# Minibinder design against a bacterial DUF4102 domain-containing protein

The surface covered by the binder had two parts: a set of strands presenting a tryptophan beside basic side chains, and a helix running from a lysine- and arginine-rich stretch to a hydrophobic end. The target was a bacterial DUF4102 domain-containing protein, and the binder was a 79-residue minibinder with two helices. All structures and outcomes here are a structural model's predictions and have not been checked by experiment.

Target sequence: MPLSDTSIRNAKSPEKPIKLADGGGLYLLLKPNGAKWWRLDYRFAGKRKTLSMGVYPEVGLKAARDKRDEAKRLLTDGIDPGENRKIQKAARTERAENRLHIYWIS

Starting binder: QNAAAGGGAYARRRRLFRRYQQLALYLLYLRRRYARRLEQRQQQGGQQNQDEEDELEIIIDIIDDMIDIALEAMAALLA

In silico complex, binder last:
């Protein structure tokens, strides 16, 4: 059964980590310390992979589902969502470094 | 109009710009250290390493957001 905002807010911290599934490989990992982490399990090129999707409540249920749906579109296009994230983060860092170099030279 | 008053505000904006620039450079340094550790954990694998990978990814995401904020502040001080 899919998650709801109410079920997530009311979930009590377990003694051992548990997974609360939302479907399509998306789940909320509840840790004993009260942390609630979004993860997506998926397959690419015959391998099982797990992708971190953020921390509840900063990343809410709708946002986590949107991230899952984006990852599934990448998979449909033959693109590994994990590798795509690494590429996007590297590009972000390169832009930041370039802007700082411009300010330094100027 | 008020050259003396404008000079003071100009100097304050320049000091703020340099402080944000220093912050962004330090954040990039920290980001490189955390990114290197994340790569090491990803190469090792294992279930324990997945939790640390998740934690490192969150730390890096926060640092990236802070870098963007600093860069936007610098751009605003130039406008």
């Amino acid at each position: 059964m899919p998650l709801s905002d109410t079920s997530i807010r009311n979930a009590k911290s377990p003694e051992k980590p548990i997974k609360l599934a939302d479907g399509g490989g998306l789940y909320l990992l509840l840790k004993p310390n009260g942390a609630k982490w979004w993860r997506l399990d998926y397959r690419f090129a015959g391998k099982r992979k797990t992708l971190s999707m953020g921390v509840y409540p900063e990343v809410g249920l709708k946002a986590a589902r949107d991230k899952r749906d984006e990852a599934k579109r990448l998979l449909t296009d033959g693109i590994d969502p994990g590798e795509n994230r690494k590429i996007q983060k590297a590009a972000r860092t390169e832009r930041a470094e370039n802007r700082l170099h411009i300010y330094w030279i100027s | 109009q008020n050259a003396a008053a404008g000079g003071g505000a100009y100097a304050r904006r320049r000091r703020l710009f340099r402080r944000y620039q220093q912050l962004a450079l330090y954040l990039l340094y920290l980001r490189r250290r955390y990114a290197r550790r994340l790569e090491q954990r990803q190469q090792q694998g294992g279930q324990q390493n997945q939790d640390e990978e998740d934690e490192l990814e969150i730390i890096i995401d926060i640092i990236d957001d802070m870098i963007d904020i600093a860069l936007e502040a610098m751009a605003a001080l130039l406008a």

Each variant was made from the current lead, initially the starting binder, and compared with it. Mutated positions always belong to the binder.

Variant 1. Ala24→Leu, Arg31→Met and Asp51→Ile were made together. Ala24 had rested on target Leu100, Arg31 had hydrogen-bonded to target Thr93, and Asp51 had formed salt bridges with target Lys31 and Arg39. Predicted binding was greatly reduced, and the model found no reliable placement for the binder. Lost polar pairing or crowding at position 24 could each have contributed.

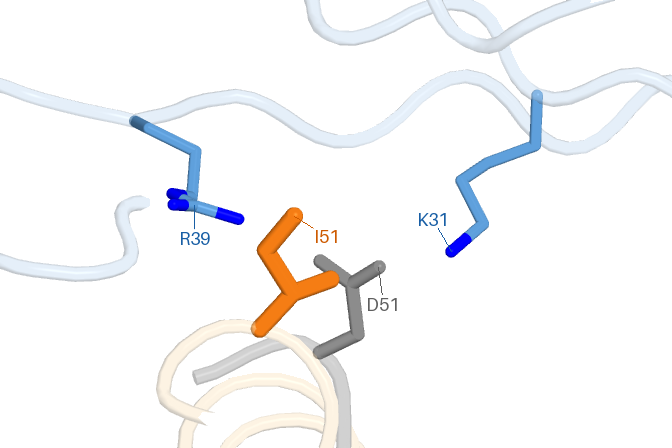
Asp51→Ile beside target Lys31 and Arg39, with the old side chain in gray, the new one in orange and target residues in blue. Here and below, any dashes link polar atoms that lie close in one sampled model; the discussion ignores those that don't recur across predictions.

Variant 2. Ile67→His replaced a side chain that only grazed target Ala96. The modelled interface deteriorated sharply, leaving no dependable pose. So slight a contact did not explain the loss; possibly the polar ring fitted poorly between the binder's helices or at the edge of the hydrophobic patch.

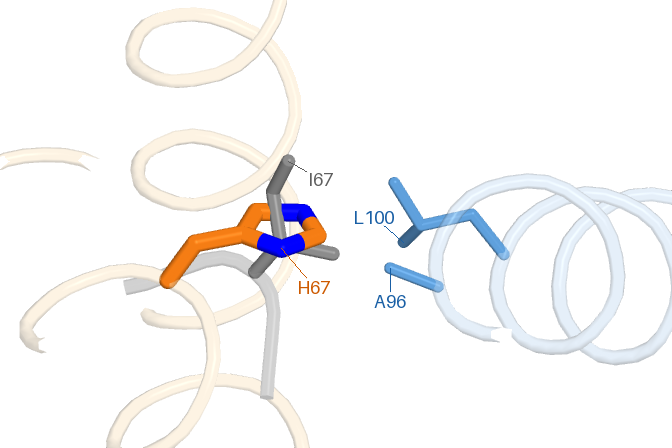
Ile67→His near target Ala96 and Leu100.

Variant 3. Phe17→Gln removed a ring that had lain against target Tyr103. Predicted binding was essentially unchanged, and the mutation was not kept. Gln17 made no lasting contact, binder Gln21 gained packing on target Trp104, and binder Arg31 lost its packing on target Thr93. The aromatic contact appeared dispensable.

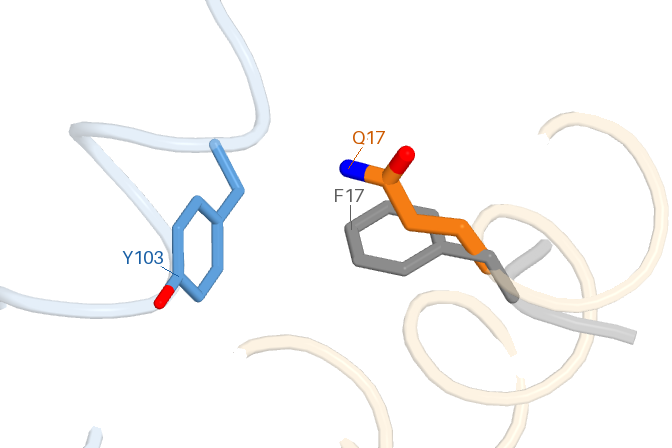
Phe17→Gln near target Tyr103.

Variant 4. This variant combined Asn2→Met, Leu28→Phe and Asp65→Asn. Asn2 had no regular partner, Leu28 had touched target Glu97 and Leu100, and Asp65 had paired with target Arg92. It scored level with the current lead, which stayed in place. Met2 remained off the interface, Phe28 also reached target Ala96, and Asn65 hydrogen-bonded to Arg92. Binder Asp68 still offered that arginine a negative charge, which may have made the amide tolerable.

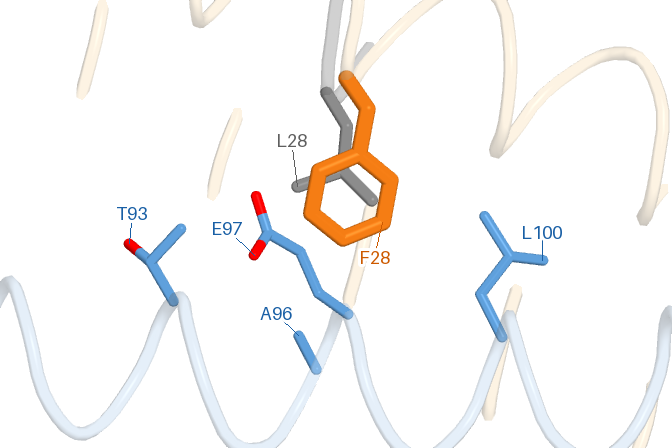
Leu28→Phe among target Thr93, Ala96, Glu97 and Leu100.

Variant 5. The mutations were Leu25→Val, Ile67→Leu and Ala75→Ser. On the target, Leu25 had covered Leu100, Ile67 had brushed Ala96, and Ala75 had lightly met Arg99 and Tyr103. The variant was predicted to bind more weakly. Val25 still reached Leu100, Leu67 had no stable contact, and Ser75 only skimmed Tyr103. Binder Glu72 also lost its salt bridge to Arg99, suggesting that small packing changes had loosened this end of the interface.

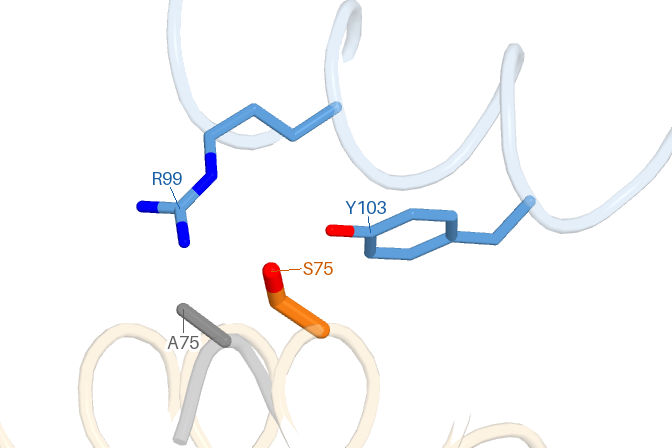
Ala75→Ser beside target Arg99 and Tyr103.

Variant 6. Arg31→His altered the residue that hydrogen-bonded to and packed against target Thr93. Predicted binding stayed about the same, and the current lead was retained. His31 reproduced both interactions, so a polar partner for the threonine seemed sufficient without arginine's length or full charge.

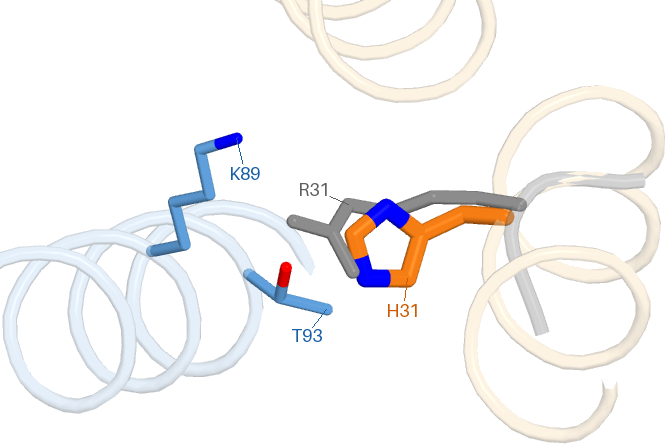
Arg31→His near target Lys89 and Thr93.

Variant 7. Gln42→Asn accompanied Met74→Tyr and Leu78→Tyr. Gln42 had just reached target Lys86, Met74 had contacted target Leu100 and Tyr103, and Leu78 had leaned on Tyr103. By the model, this variant was less likely to bind, and its position on the target was uncertain. The bulky, hydroxyl-bearing rings may have fitted the hydrophobic patch less well than flexible aliphatic chains, though neither was tested alone.

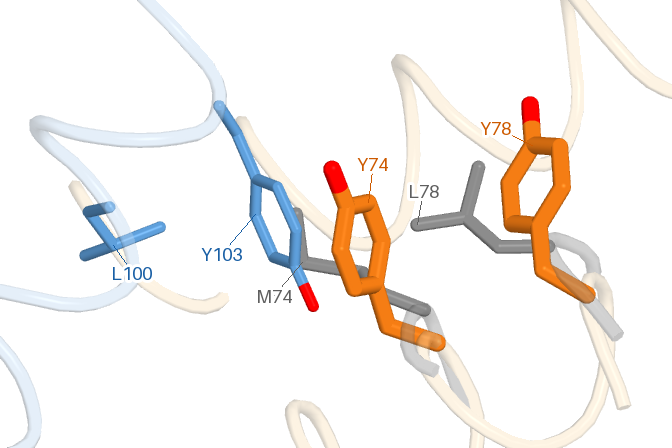
Met74→Tyr and Leu78→Tyr, overlaid on the current lead's pose, beside target Leu100 and Tyr103.

Variant 8. Phe17→Val, Gln47→Glu and Glu57→Tyr were introduced together. Phe17 had touched target Tyr103, Gln47 had no consistent contact, and Glu57 had formed a salt bridge with target Arg85. The modelled interface improved, and this became the current lead. Tyr57 lay against target Arg85 and Lys89, whose long side chains can suit an aromatic face, while Glu47 remained unpaired. Val17 packed on target Ile105, as did binder Arg14 and Arg18, and binder Gln21 met target Trp104. Binder Leu28 lost contact with target Leu100. Either the tyrosine or the wider grip on the target's tail could have supplied the gain.

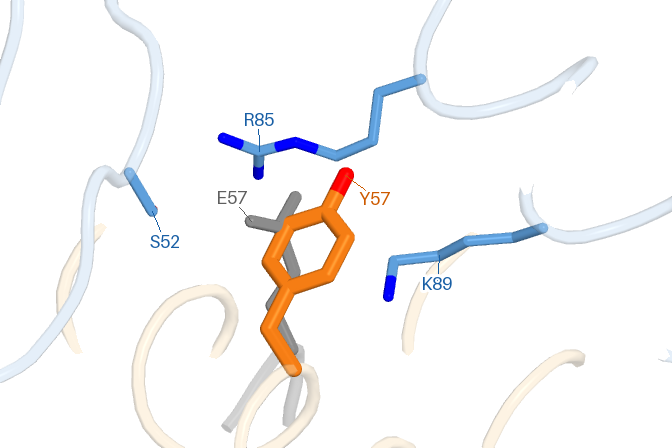
Glu57→Tyr among target Ser52, Arg85 and Lys89.

Variant 9. Ile58→Val, Asp65→Gln and Leu71→Ala came next. On the target, Ile58 had contacted Trp37 and Val55, Asp65 had paired with Arg92, and Leu71 had nestled among Ala96, Arg99, Leu100 and Tyr103. The variant scored far below the current lead and could not be placed with confidence. Since an amide at position 65 had been tolerated in variant 4, the lost hydrophobic bulk was the likelier cause.

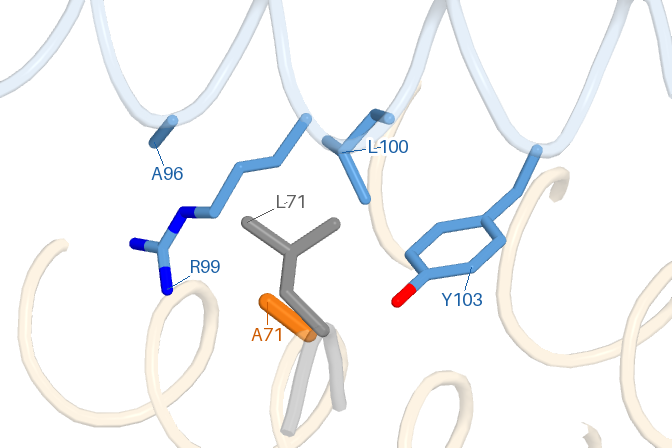
Leu71→Ala among target Ala96, Arg99, Leu100 and Tyr103.

Variant 10. Leu28→Glu, Gln42→Met and Met74→Arg changed residues that had touched, respectively, target Glu97, Lys86 (faintly), and Leu100 with Tyr103. The model rated binding much less likely and settled on no clear pose. Glu28 would have put an acid beside Glu97, and Arg74 a charge against the hydrophobic patch; either might have been costly.

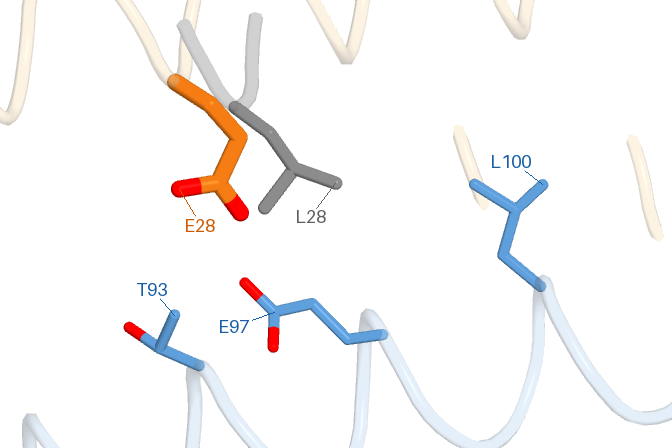
Leu28→Glu near target Thr93, Glu97 and Leu100.

Variant 11. Ile58→Met exchanged the branched side chain that sat on target Trp37 and Val55. Predicted binding was improved, and the variant took over as the current lead. Met58 kept the Trp37 contact but no longer reached Val55. The contacts alone did not account for the gain, although a flexible, sulfur-containing chain may have settled better on the indole ring.

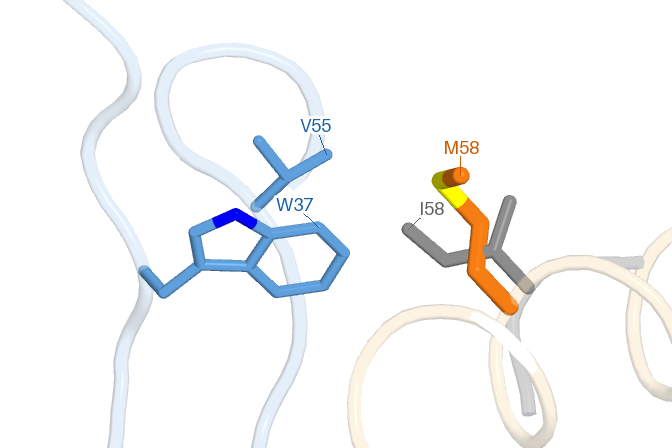
Ile58→Met beside target Trp37 and Val55.

Variant 12. Gln42→Glu was combined with Glu72→Asp and Ala73→Met. Gln42 had made only glancing contact with target Lys86, Glu72 had paired with target Arg99, and Ala73 had no regular target partner. This variant was predicted to bind more tightly, and all three mutations entered the current lead. Glu42 formed a salt bridge with Lys86, Asp72 preserved the one with Arg99, and Met73 stayed clear of the target. The new charge pair was a plausible explanation, but no variant isolated it.

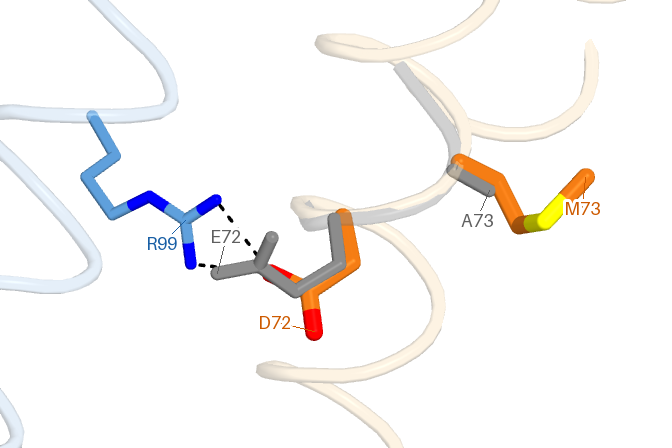
Glu72→Asp and Ala73→Met near target Arg99.

Variant 13. Glu55→Arg reversed the charge of a residue lying against target Trp37. There was no clear change in predicted binding, so Glu55 stayed. Arg55 still packed on the tryptophan but came near the like charge of target Lys31, while binder Glu47 gained a salt bridge to target Arg39. These effects may have cancelled, or packing may have mattered more than charge here.

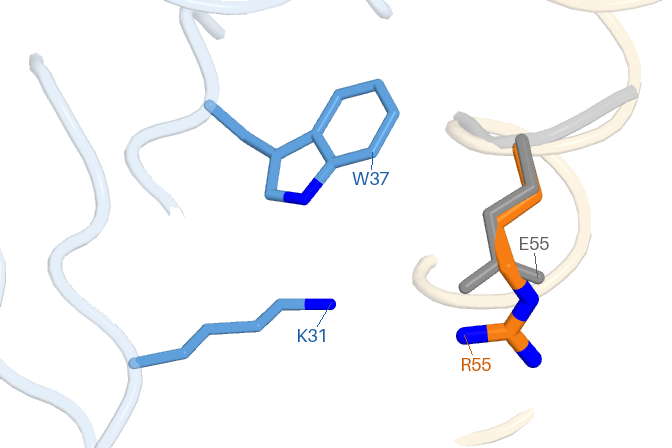
Glu55→Arg beside target Lys31 and Trp37.

Variant 14. Ala24→Met, Leu28→Val and Asp72→Ala were tried together. Their original partners on the target were Leu100, Glu97 and, through a salt bridge, Arg99. Predicted binding fell steeply, and no trustworthy pose emerged. As in variant 1, a larger residue at position 24 may have crowded Leu100, but the shorter Val28 and the missing acid were also candidates.

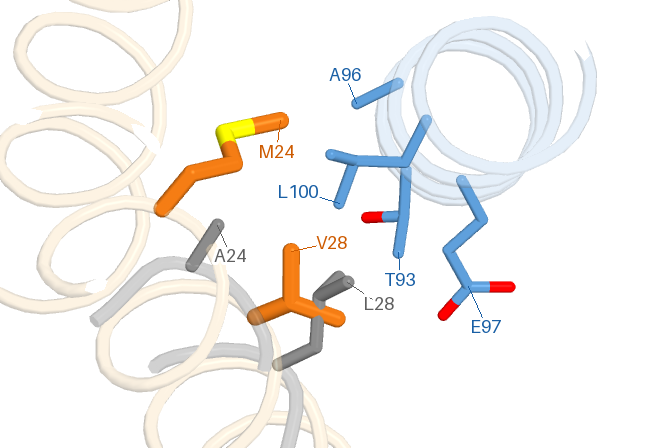
Leu28→Val and Ala24→Met near target Thr93, Ala96, Glu97 and Leu100.

Variant 15. Leu28→His, Asp64→Phe and Leu71→Phe placed rings along the target helix. Leu28 had touched target Glu97, Asp64 had packed on target Arg92 with a backbone hydrogen bond, and Leu71 had contacted target Ala96, Arg99 and Leu100. The modelled interface deteriorated badly. His28 added target Ala96 and Leu100, Phe64 added target Lys89 and Thr93, and Phe71 traded Ala96 for target Tyr103. However, binder Val17, Arg18 and Gln21 all lost hold of target Ile105. The rings may have gained local contacts at the expense of the overall fit.

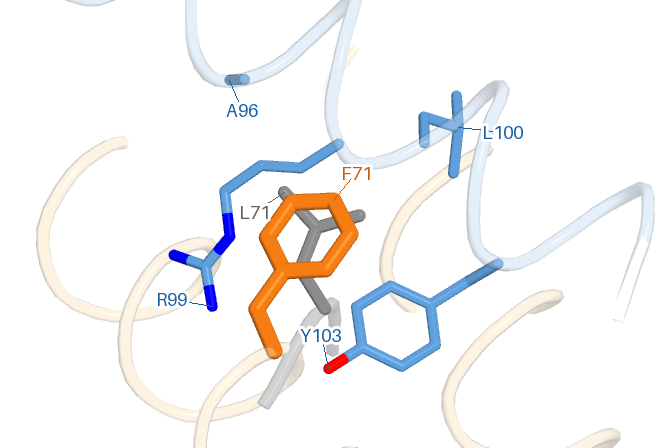
Leu71→Phe among target Ala96, Arg99, Leu100 and Tyr103.

Variant 16. The mutations were Arg14→Pro, Arg32→Glu and Asp54→Asn. Arg14 had rested on target Ile105, and Arg32 had only skirted target Glu97. Asp54 had packed on target Trp37, paired with Arg39 and hydrogen-bonded to Ser52. The variant was predicted to bind far more weakly. The binder shifted, with Asn54 lying along target Thr50, Leu51 and Ser52 and hydrogen-bonding to that strand's backbone. Pro14 and Glu32 had no lasting partners, and the Ile105 contacts disappeared. Proline may have disrupted the first helix, and the lost charge pair with Arg39 may have let the second slide.

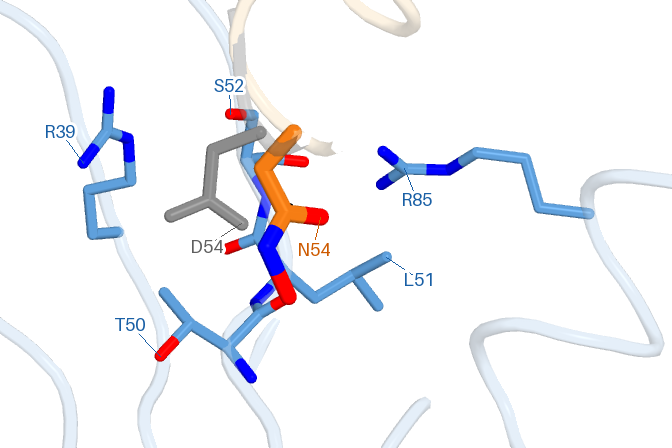
Asp54→Asn, with the current lead overlaid on the variant's pose, near target Arg39, Thr50, Leu51, Ser52 and Arg85.

Variant 17. Leu25→Trp, Arg31→Ser and Leu71→Asp were combined. On the target, Leu25 had covered Leu100 and Trp104, Arg31 had bonded to Thr93, and Leu71 had packed among Ala96, Arg99 and Leu100. The result scored well below the current lead, with no convincing binding position. Burying an acid at position 71 was probably unfavorable despite the nearby Arg99, though Trp25 could also have been too large and Ser31 too short.

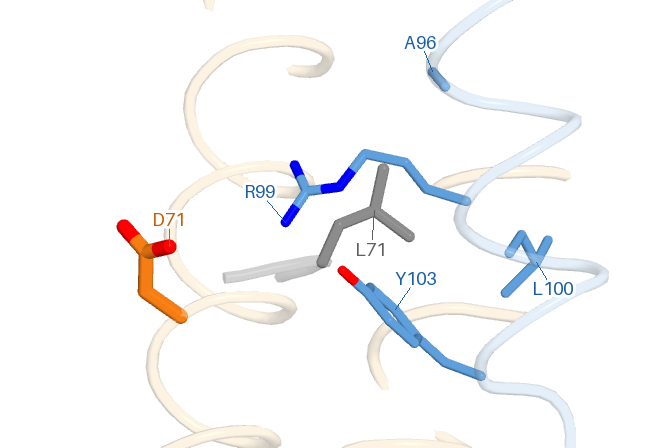
Leu71→Asp, overlaid on the current lead's pose, among target Ala96, Arg99, Leu100 and Tyr103.

Variant 18. Gln50→Tyr replaced a residue that packed on target Arg39 and Thr50 and hydrogen-bonded to target Ser52. Predicted binding was reduced. Tyr50 kept the packing and gained a backbone hydrogen bond with Arg39, but lost the bond to Ser52. The slimmer amide apparently suited this polar site better.

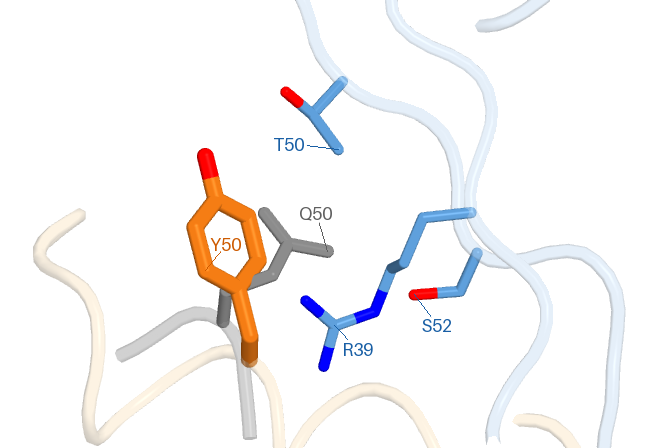
Gln50→Tyr beside target Arg39, Thr50 and Ser52.

The best design overall was variant 12, which scored far above the starting binder and had a confidently predicted interface. It carried Phe17→Val, Gln42→Glu, Gln47→Glu, Glu57→Tyr, Ile58→Met, Glu72→Asp and Ala73→Met.

Final binder: QNAAAGGGAYARRRRLVRRYQQLALYLLYLRRRYARRLEQREQQGGEQNQDEEDELYMIIDIIDDMIDIALDMMAALLA

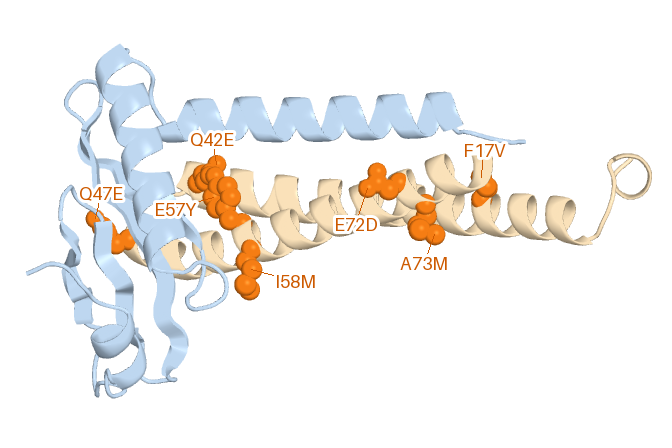
The final complex, with the target in pale blue, the binder in pale orange and side chains that differ from the start as orange spheres.

On this target, the predictions favored acids facing the basic surface: binder Asp51 and Asp54 at target Arg39, with Asp51 also reaching Lys31; Glu42 at Lys86; Asp61 at Lys89; Asp65 and Asp68 at Arg92; and Asp72 at Arg99. Not every position needed an acid, since the best design laid Tyr57 across target Arg85 and Lys89, and Asn65 and Arg55 were tolerated. Single mutations gave the clearest preferences: methionine over isoleucine at binder position 58 against target Trp37, glutamine over tyrosine at 50 beside target Ser52, and either arginine or histidine at 31 for target Thr93.

At the hydrophobic end, the model favored a small Ala24 and aliphatic Leu25, Leu71, Met74 and Leu78 around target Leu100 and Tyr103, with binder Arg14, Val17, Arg18 and Gln21 extending the interface over target Trp104 and Ile105. The clearest change to avoid was histidine at position 67. The predictions also argued against enlarging position 24, replacing Leu71, putting rings or charges at 74, adding proline to the first helix and neutralizing Asp51 or Asp54, although each of these was seen only alongside other mutations.